The target was a DUF4440 domain-containing protein from Hyphomicrobiales bacteria, and the binder was a nanobody.

The target sequence: MILPRKFLASAGSRPIARRPHLAVMTAALFFAATFWPAGPARAAANDAEARAIFDKFIAAQNAHSANDVKAMLWNSPSTLLFARGIETRGRDAVADRFKAYYEGTWHLEPDMSKFHVAVISNEVMQVLVPIVFTRGLPGKPPQQNTFLISQTYVQDADGWHVASILPVANTELK

The starting nanobody: DVQLQESGGGLVQAGGSLRLSCAASGSFSDFLIIGWWRQAPGKEREFVARILDMVGIKLADSVKGRFTISIDSAENTLALQMNRLKPEDTAVYYCFARDGREYWGQGTQVTVSS

Predicted structure:
């Protein structure tokens, strides 16, 4: 009894061994997907994500909500606020520093037309934006200052968090 | 660098008032923290009052309602108004500023008699 070579070849020659070619092609598609972080659609999504994080953080600041600000901060001893010559490290310490600012006038007005995002990795973004700070003692006329603010966002299992806040140079003031 | 000079200390009866002043060689607006600490005989220096970033006032619990901290920007002076003084307020009072480094005045003696 002779089975047709066509029948044995089709059953045996589509063998699992040639399915490694399909696995390789599947892996190639998987590699192509992993190399898409910088495409135009990905860049627009990253900008929208960074803007949403930033807007939420500014809203929490302007609400004087230390708890909401703390919830957005990265839970690490490396979390950083470095302003006016003072380094504050750790989520709790940074939140406490903002809580102290809320004892007076504290209002932030970013110029979103100058909002810039740098994508560092899939888990790290950096933003740069001028912010007008309105600050003052209770019952005193407030002062306005514009700072160029750099923030770094990191992603972990719980989502995106603000990992560093660096007021840079004083920008041109009116 | 930055020099801080206190004035206004002295002897006062319990229930009385004193106003301390601190002059600085630099602008107080350049510091993140400015304020007053005090040291009683045989005790460690303790916090009294501070202004954070020209915005946030904090007072020690022991002086709340009695002491007021303020800045005269035109004269670049930091003031501590001390009302309803108690014998336990007796101490050397130090003007303090911080911008990454700490700066201390020489201190002014406040003595509150019974």
């Amino acid at each position: 009894m002779i089975l047709p070579r066509k029948f044995l070849a089709s059953a045996g020659s589509r063998p699992i061994a040639r399915r490694p070619h399909l696995a390789v092609m599947t892996a190639a598609l998987f590699f192509a997907a992993t190399f898409w972080p910088a495409g135009p659609a990905r860049a627009a999504a990253n900008d929208a994500e960074a803007r949403a994080i930033f807007d939420k953080f500014i809203a929490a600041q302007n609400a004087h909500s230390a708890n909401d600000v703390k919830a957005m901060l990265w839970n690490s001893p490396s979390t950083l606020l470095f302003a006016r010559g003072i380094e504050t490290r750790g989520r709790d310490a940074v939140a406490d520093r903002f809580k102290a600012y809320y004892e007076g006038t504290w209002h932030l007005e970013p110029d979103m037309s100058k909002f810039h995002v740098a994508v560092i990795s899939n888990e790290v973004m950096q933003v740069l934006v001028p912010i007008v700070f309105t600050r003052g003692l209770p019952g005193k006329p407030p002062q306005q200052n514009t700072f160029l603010i750099s923030q770094t966002y990191v992603q972990d299992a719980d989502g995106w968090h603000v990992a560093s806040i660096l007021p840079v140079a004083n920008t041109e003031l009116k | 660098d930055v020099q801080l000079q206190e004035s206004g200390g002295g002897l006062v009866q319990a229930g009385g008032s004193l106003r301390l002043s601190c002059a600085a060689s630099g602008s107080f607006s350049d510091f993140l923290i400015i304020g007053w600490w005090r040291q009683a005989p045989g005790k460690e220096r303790e916090f009294v009052a501070r202004i954070l970033d020209m915005v946030g006032i904090k007072l020690a619990d022991s002086v709340k309602g009695r002491f007021t901290i303020s800045i005269d920007s035109a004269e670049n002076t930091l003031a501590l108004q001390m009302n309803r003084l108690k014998p336990e307020d007796t101490a050397v009072y130090y003007c303090f500023a911080r911008d990454g480094r700490e700066y201390w005045g020489q201190g002014t003696q406040v003595t509150v008699s019974s």

The site on the target brought together a helical stretch holding Arg97, Ala100, Tyr101 and Glu103, strand residues including Ile86, Arg135 and Gln143, and loop residues including Arg84, Gly85 and Leu137. Numbering here runs sequentially along each chain, without an antibody scheme. Every structure and outcome we will discuss was computed rather than measured, so each verdict on binding is a prediction. Each variant was made from the running best, initially the starting nanobody, and compared with it.

## Variant 1: position 29

We begin in the binder's CDR1, with tryptophan in place of Ser29, which had a backbone hydrogen bond with the target's Arg84. This variant ranked lower. It yielded no reliable pose, so contacts could not tell us why.

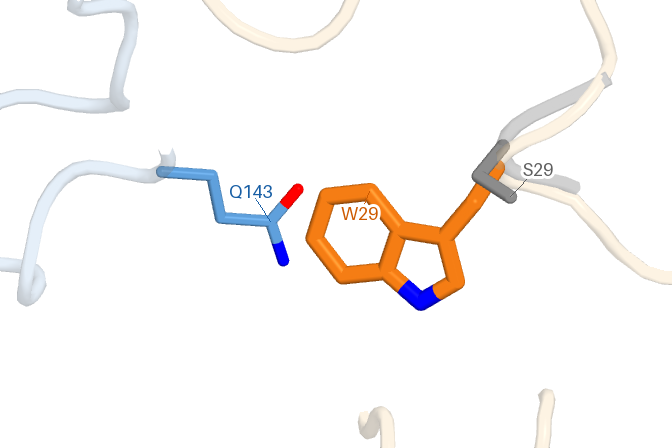
Tryptophan in place of Ser29, laid onto the earlier pose near Gln143, with the old side chain gray, the new one orange and target residues blue. The close-ups each come from a single predicted structure, whose polar contacts are dashed; some don't hold up in repeat predictions, and the text doesn't count them.

## Variant 2: position 99

Over in CDR3 came asparagine in place of Asp99, a residue that only grazed the target's Arg84, Gly85 and Ile86. The mutation was predicted to be deleterious, and the complex could not be modelled with confidence. Such light contacts offered little explanation.

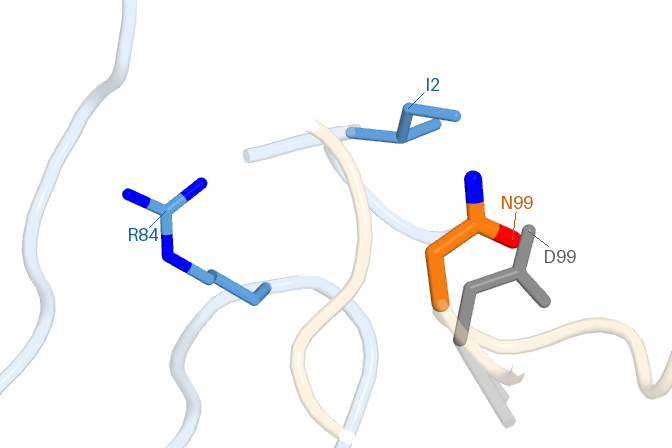
Asparagine in place of Asp99, with the target's Ile2 and Arg84.

## Variant 3: position 99

At the same lightly touching position, we next had methionine in place of Asp99. It ranked below the running best, again without a trustworthy pose. Both replacements removed a negative charge near the target's Arg84, but that alone did not establish a cause.

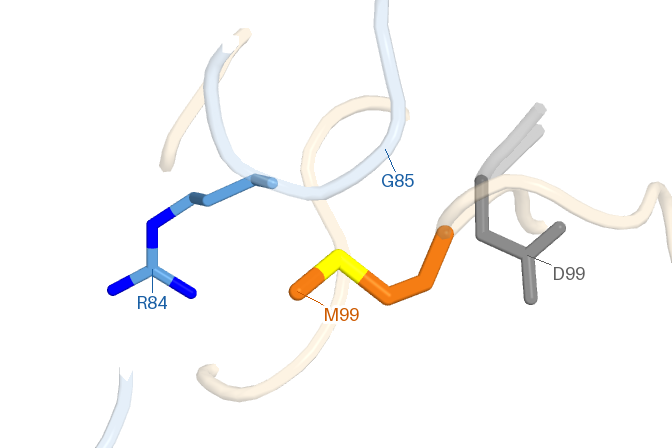
Methionine in place of Asp99, with the target's Arg84 and Gly85.

## Variant 4: position 53

Now to CDR2, and glutamine in place of Asp53. The aspartate lay against the target's Arg84 and Tyr101 and formed salt bridges with Arg84 and Arg135. The prediction was deleterious, with no dependable pose. Glutamine is longer and neutral, so it probably could not satisfy those arginines as a carboxylate did.

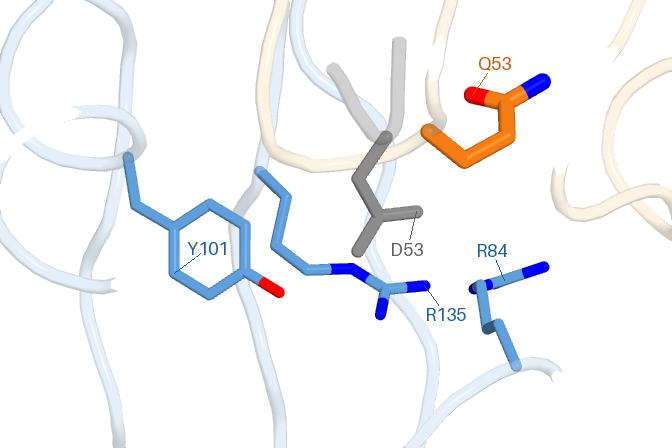
Glutamine in place of Asp53, with the target's Arg84, Tyr101 and Arg135.

## Variant 5: position 52

Next door came glutamate in place of Leu52, which rested on Ala100 and Tyr101 of the target's helix. The variant ranked lower, and its placement was uncertain. Pressing a charge against a methyl group and an aromatic ring likely cost hydration while giving up the leucine's hydrophobic fit.

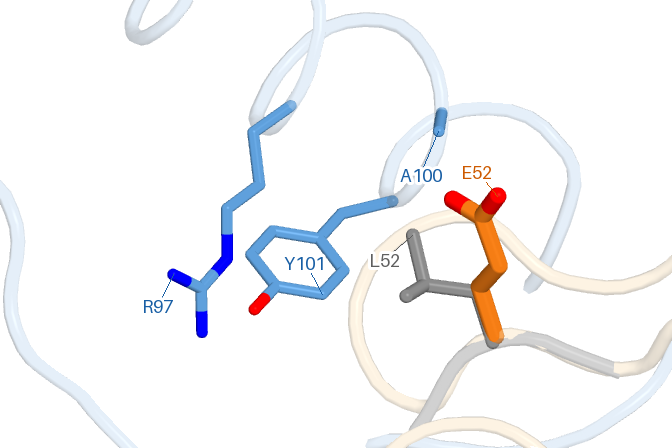
Glutamate in place of Leu52, laid onto the earlier pose beside the target's Arg97, Ala100 and Tyr101.

## Variant 6: position 50

This variant carried asparagine in place of Arg50, the CDR2 residue that formed a salt bridge with the target's Glu103. It was predicted to be deleterious, and no convincing pose emerged. Asparagine presumably lacked both the reach and the charge to keep that pairing.

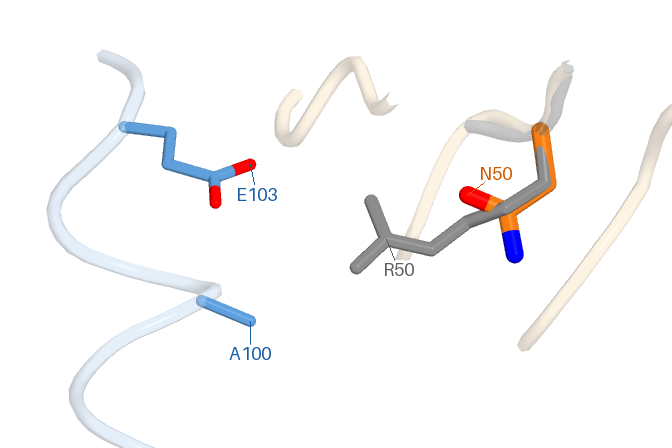
Asparagine in place of Arg50, laid onto the earlier pose near the target's Ala100 and Glu103.

## Variant 7: position 55

Then came asparagine in place of Val55, a CDR2 side chain nestled among the target's Tyr101, Gly104, Arg135 and Gly136. It ranked lower and gave no reliable pose. A polar amide may have been a poor match for a niche lined by an aromatic ring and exposed glycine backbone.

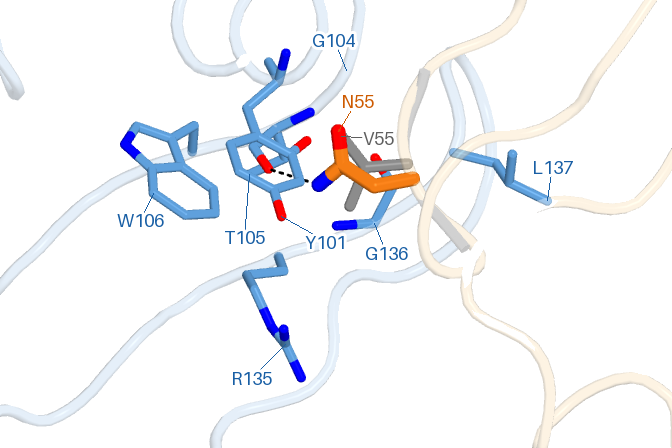
Asparagine in place of Val55, with target residues including Tyr101, Gly104, Arg135 and Gly136.

## Variant 8: position 56

One residue along, we had alanine in place of Gly56, which only brushed the target's Ala100 and Glu103. This variant ranked higher and became the running best. The new methyl group settled against Ala100, probably filling a small gap beside the helix. Alanine may also have made the loop less flexible.

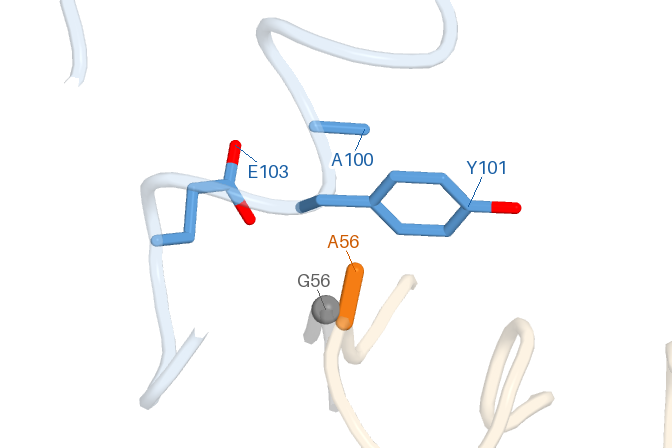
Alanine in place of Gly56, with the target's Ala100, Tyr101 and Glu103.

## Variant 9: position 99

With Ala56 carried forward, asparagine in place of Asp99 returned. The aspartate still only skimmed the target's Arg84, Gly85 and Ile86. The mutation was predicted to be neutral, and the running best stayed. Asparagine made the same faint contacts, suggesting that the charge mattered little in this background.

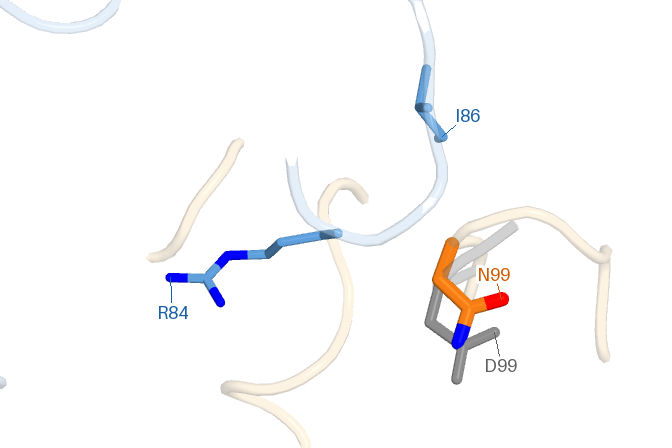
Asparagine in place of Asp99, with the target's Arg84 and Ile86.

## Variant 10: position 32

Back in CDR1 came glycine in place of Leu32, whose side chain lay against the target's Arg84, Ile86 and Arg97. The variant ranked far higher and took over as the running best.

Gly32 formed a backbone-to-backbone hydrogen bond with Arg84. Elsewhere in the binder, Asp53 gained a salt bridge with the target's Arg97, and Met54 came to rest on Arg135. The leucine, for all its contacts, had probably been in the way: removing it seemed to let the backbones meet and give Arg97 access to the aspartate.

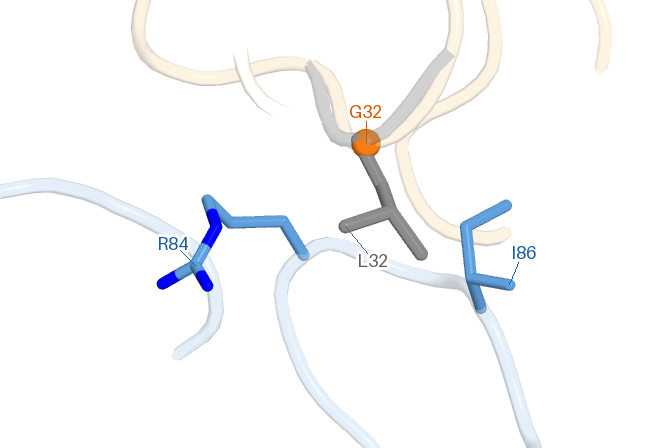
Glycine in place of Leu32, with the old binder laid onto the new pose beside the target's Arg84 and Ile86.

## Variant 11: position 99

On the binder carrying Gly32 and Ala56, we again had asparagine in place of Asp99, which now had a backbone hydrogen bond with the target's Asn170. The ranking was essentially unchanged, and Asp99 stayed. Asparagine lacked that bond and only grazed Arg84 and Gly85, so the bond apparently contributed little.

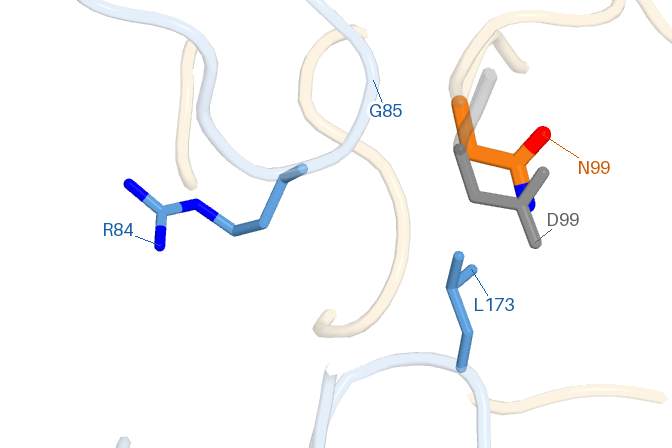
Asparagine in place of Asp99, with the target's Arg84, Gly85 and Leu173.

## Variant 12: position 32

Next was isoleucine in place of Gly32, the residue bonded to the backbone of the target's Arg84. This was predicted to be strongly deleterious. Isoleucine leaned on Arg84 and Ile86, but the backbone bond disappeared, and the binder's Asp53 lost its salt bridge with Arg97 and its backbone hydrogen bond with Arg135. As with leucine, bulk here seemed to obstruct polar contacts worth more than the packing it supplied.

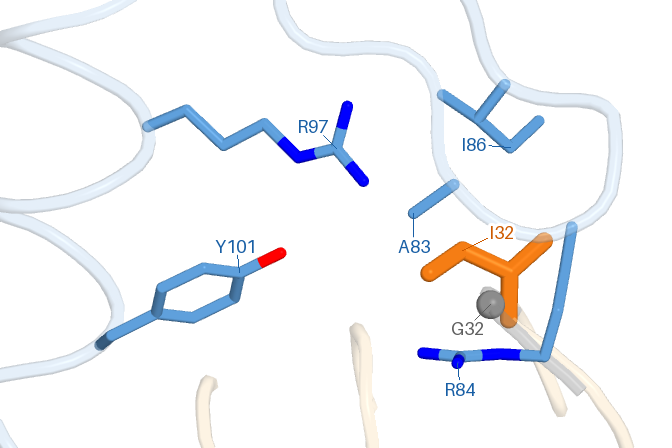
Isoleucine in place of Gly32, with target residues including Arg84, Ile86 and Arg97.

## Variant 13: position 53

We then had tyrosine in place of Asp53. By now the aspartate formed salt bridges with the target's Arg84, Arg97 and Arg135, hydrogen-bonded to Tyr101 and had a backbone hydrogen bond with Arg135. The variant ranked far lower, with no credible pose. A large neutral ring probably crowded this cluster while leaving its positive charges without a partner.

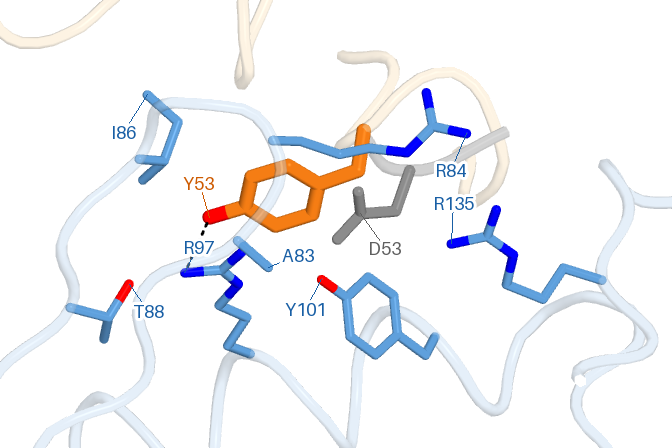
Tyrosine in place of Asp53, with target residues including Arg84, Arg97, Tyr101 and Arg135.

## Variant 14: position 29

Tryptophan in place of Ser29 came up again, this time with the serine making a backbone hydrogen bond with the target's Arg135. The mutation was predicted to be beneficial, and Trp29 joined the running best.

The tryptophan kept that bond and lay against Arg135 and Gln143, although the binder's Met54 gave up its contact with Arg135. A broad indole ring suits the flat faces of arginine and glutamine side chains. The same mutation had ranked lower in the starting nanobody, so Gly32, Ala56 or both had probably positioned the loop to use it.

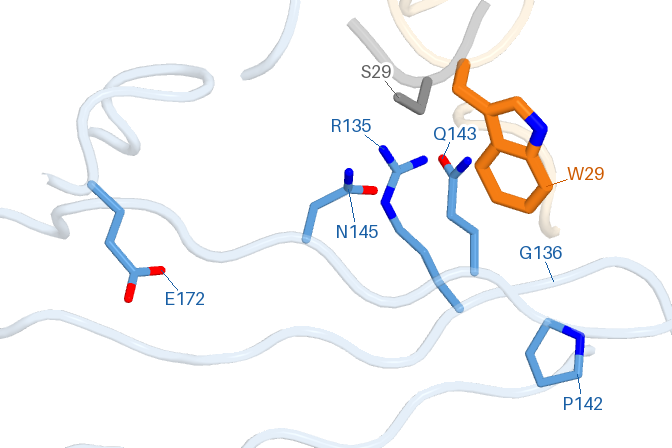
Tryptophan in place of Ser29, with target residues including Arg135, Gly136, Pro142 and Gln143.

## Variant 15: position 52

Returning to CDR2, we had valine in place of Leu52, which now rested on the target's Tyr101. The ranking fell far below the running best. Valine kept no lasting contact with the target. Though hydrophobic, it is shorter than leucine and likely could not reach the ring.

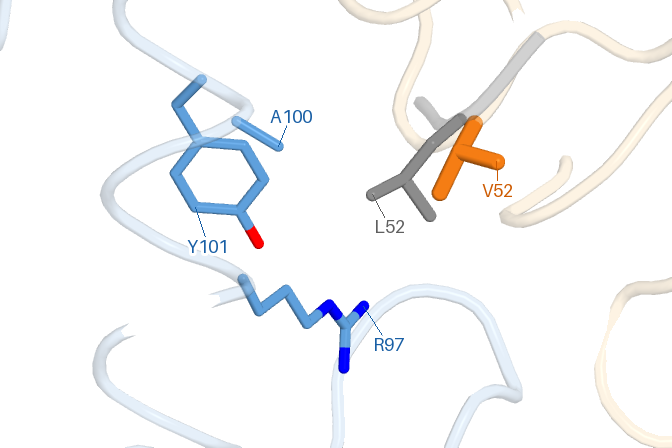
Valine in place of Leu52, with the target's Arg97, Ala100 and Tyr101.

## Variant 16: position 52

The same contact with the target's Tyr101 was at stake with glutamine in place of Leu52. The prediction was strongly deleterious. Glutamine merely brushed Arg97. The binder's Trp29 gained a hydrogen bond with Gln143, but Trp29 and Asp53 lost their backbone hydrogen bonds with Arg135, and Met54 lost its own with Leu137. Taken with glutamate and valine, this suggested that the position needed both length and nonpolar character to seat the surrounding loops.

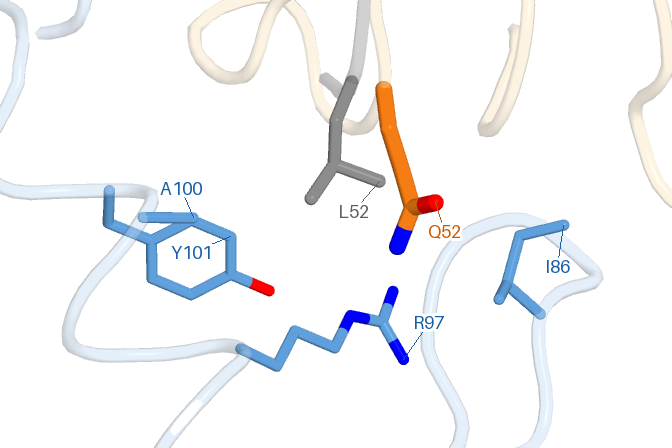
Glutamine in place of Leu52, with the target's Ile86, Arg97, Ala100 and Tyr101.

## Variant 17: position 29

Here we had phenylalanine in place of Trp29, which lay against the target's Arg135 and Gln143 and had a backbone hydrogen bond with Arg135. This variant ranked lower. Phenylalanine still touched Gln143 but left Arg135, and its backbone bond switched to Arg84. The binder's Val55 gained contact with Trp106, while Arg98 lost its hydrogen bond to the backbone of Gly85. The smaller ring apparently could not span Arg135 and Gln143 together.

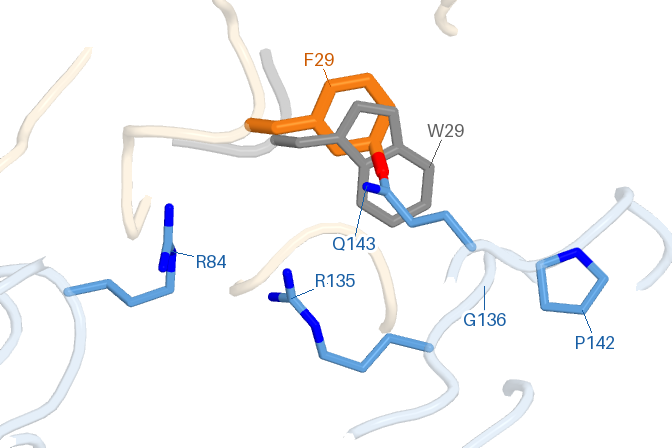
Phenylalanine in place of Trp29, with target residues including Arg84, Arg135 and Gln143.

## Variant 18: position 53

This variant had valine in place of Asp53, which paired with the target's Arg84 and Arg97 and hydrogen-bonded with Tyr101 and, through a backbone bond, Arg135. It ranked far lower, and no reliable pose was found. Valine is close to aspartate in size, so together with glutamine and tyrosine it pointed to the lost carboxylate as the likely cause.

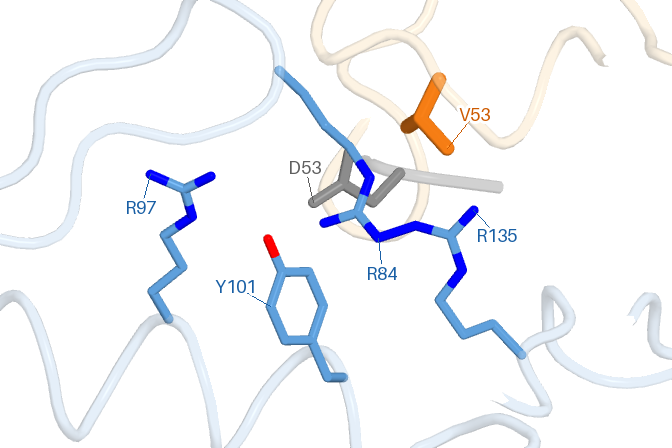
Valine in place of Asp53, with the target's Arg84, Arg97, Tyr101 and Arg135.

## What the predictions favored

The overall best was variant 14, carrying tryptophan in place of Ser29, glycine in place of Leu32 and alanine in place of Gly56. It ranked far higher than the starting nanobody, and its interface was modelled with confidence.

Its sequence: DVQLQESGGGLVQAGGSLRLSCAASGSFWDFGIIGWWRQAPGKEREFVARILDMVAIKLADSVKGRFTISIDSAENTLALQMNRLKPEDTAVYYCFARDGREYWGQGTQVTVSS

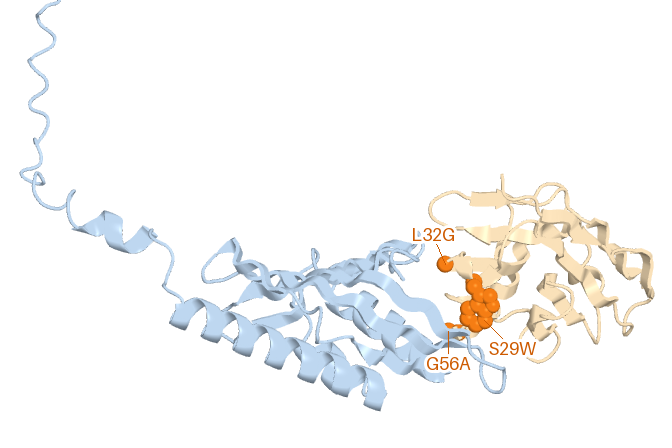
The whole final complex, with the target pale blue, the binder pale orange and the side chains that differ from the start as orange spheres.

So what did this target want? The predictions favored a short acidic side chain at binder position 53, facing the target's Arg84, Arg97 and Tyr101, and glycine at 32, apparently leaving room for that network and for a backbone bond with Arg84. Around this polar center they favored well-fitted nonpolar groups: leucine at 52 on Tyr101, valine at 55 among Tyr101, Gly104 and Arg135, and alanine at 56 on Ala100. Once Gly32 and Ala56 were present, they favored tryptophan at 29 across Arg135 and Gln143.

The binder's Ile33 and Arg98 also met the target's Ile86, and Ile51, Met54 and Ile57 met Leu137, but none was varied. Arg50 was preferred to asparagine at the start, although its salt bridge was absent from the final interface. Changes at position 99 brought no gain.

The predictions argued against bulk at 32, an uncharged residue at 53, a polar or shorter side chain at 52, a polar amide at 55 and a smaller ring at 29.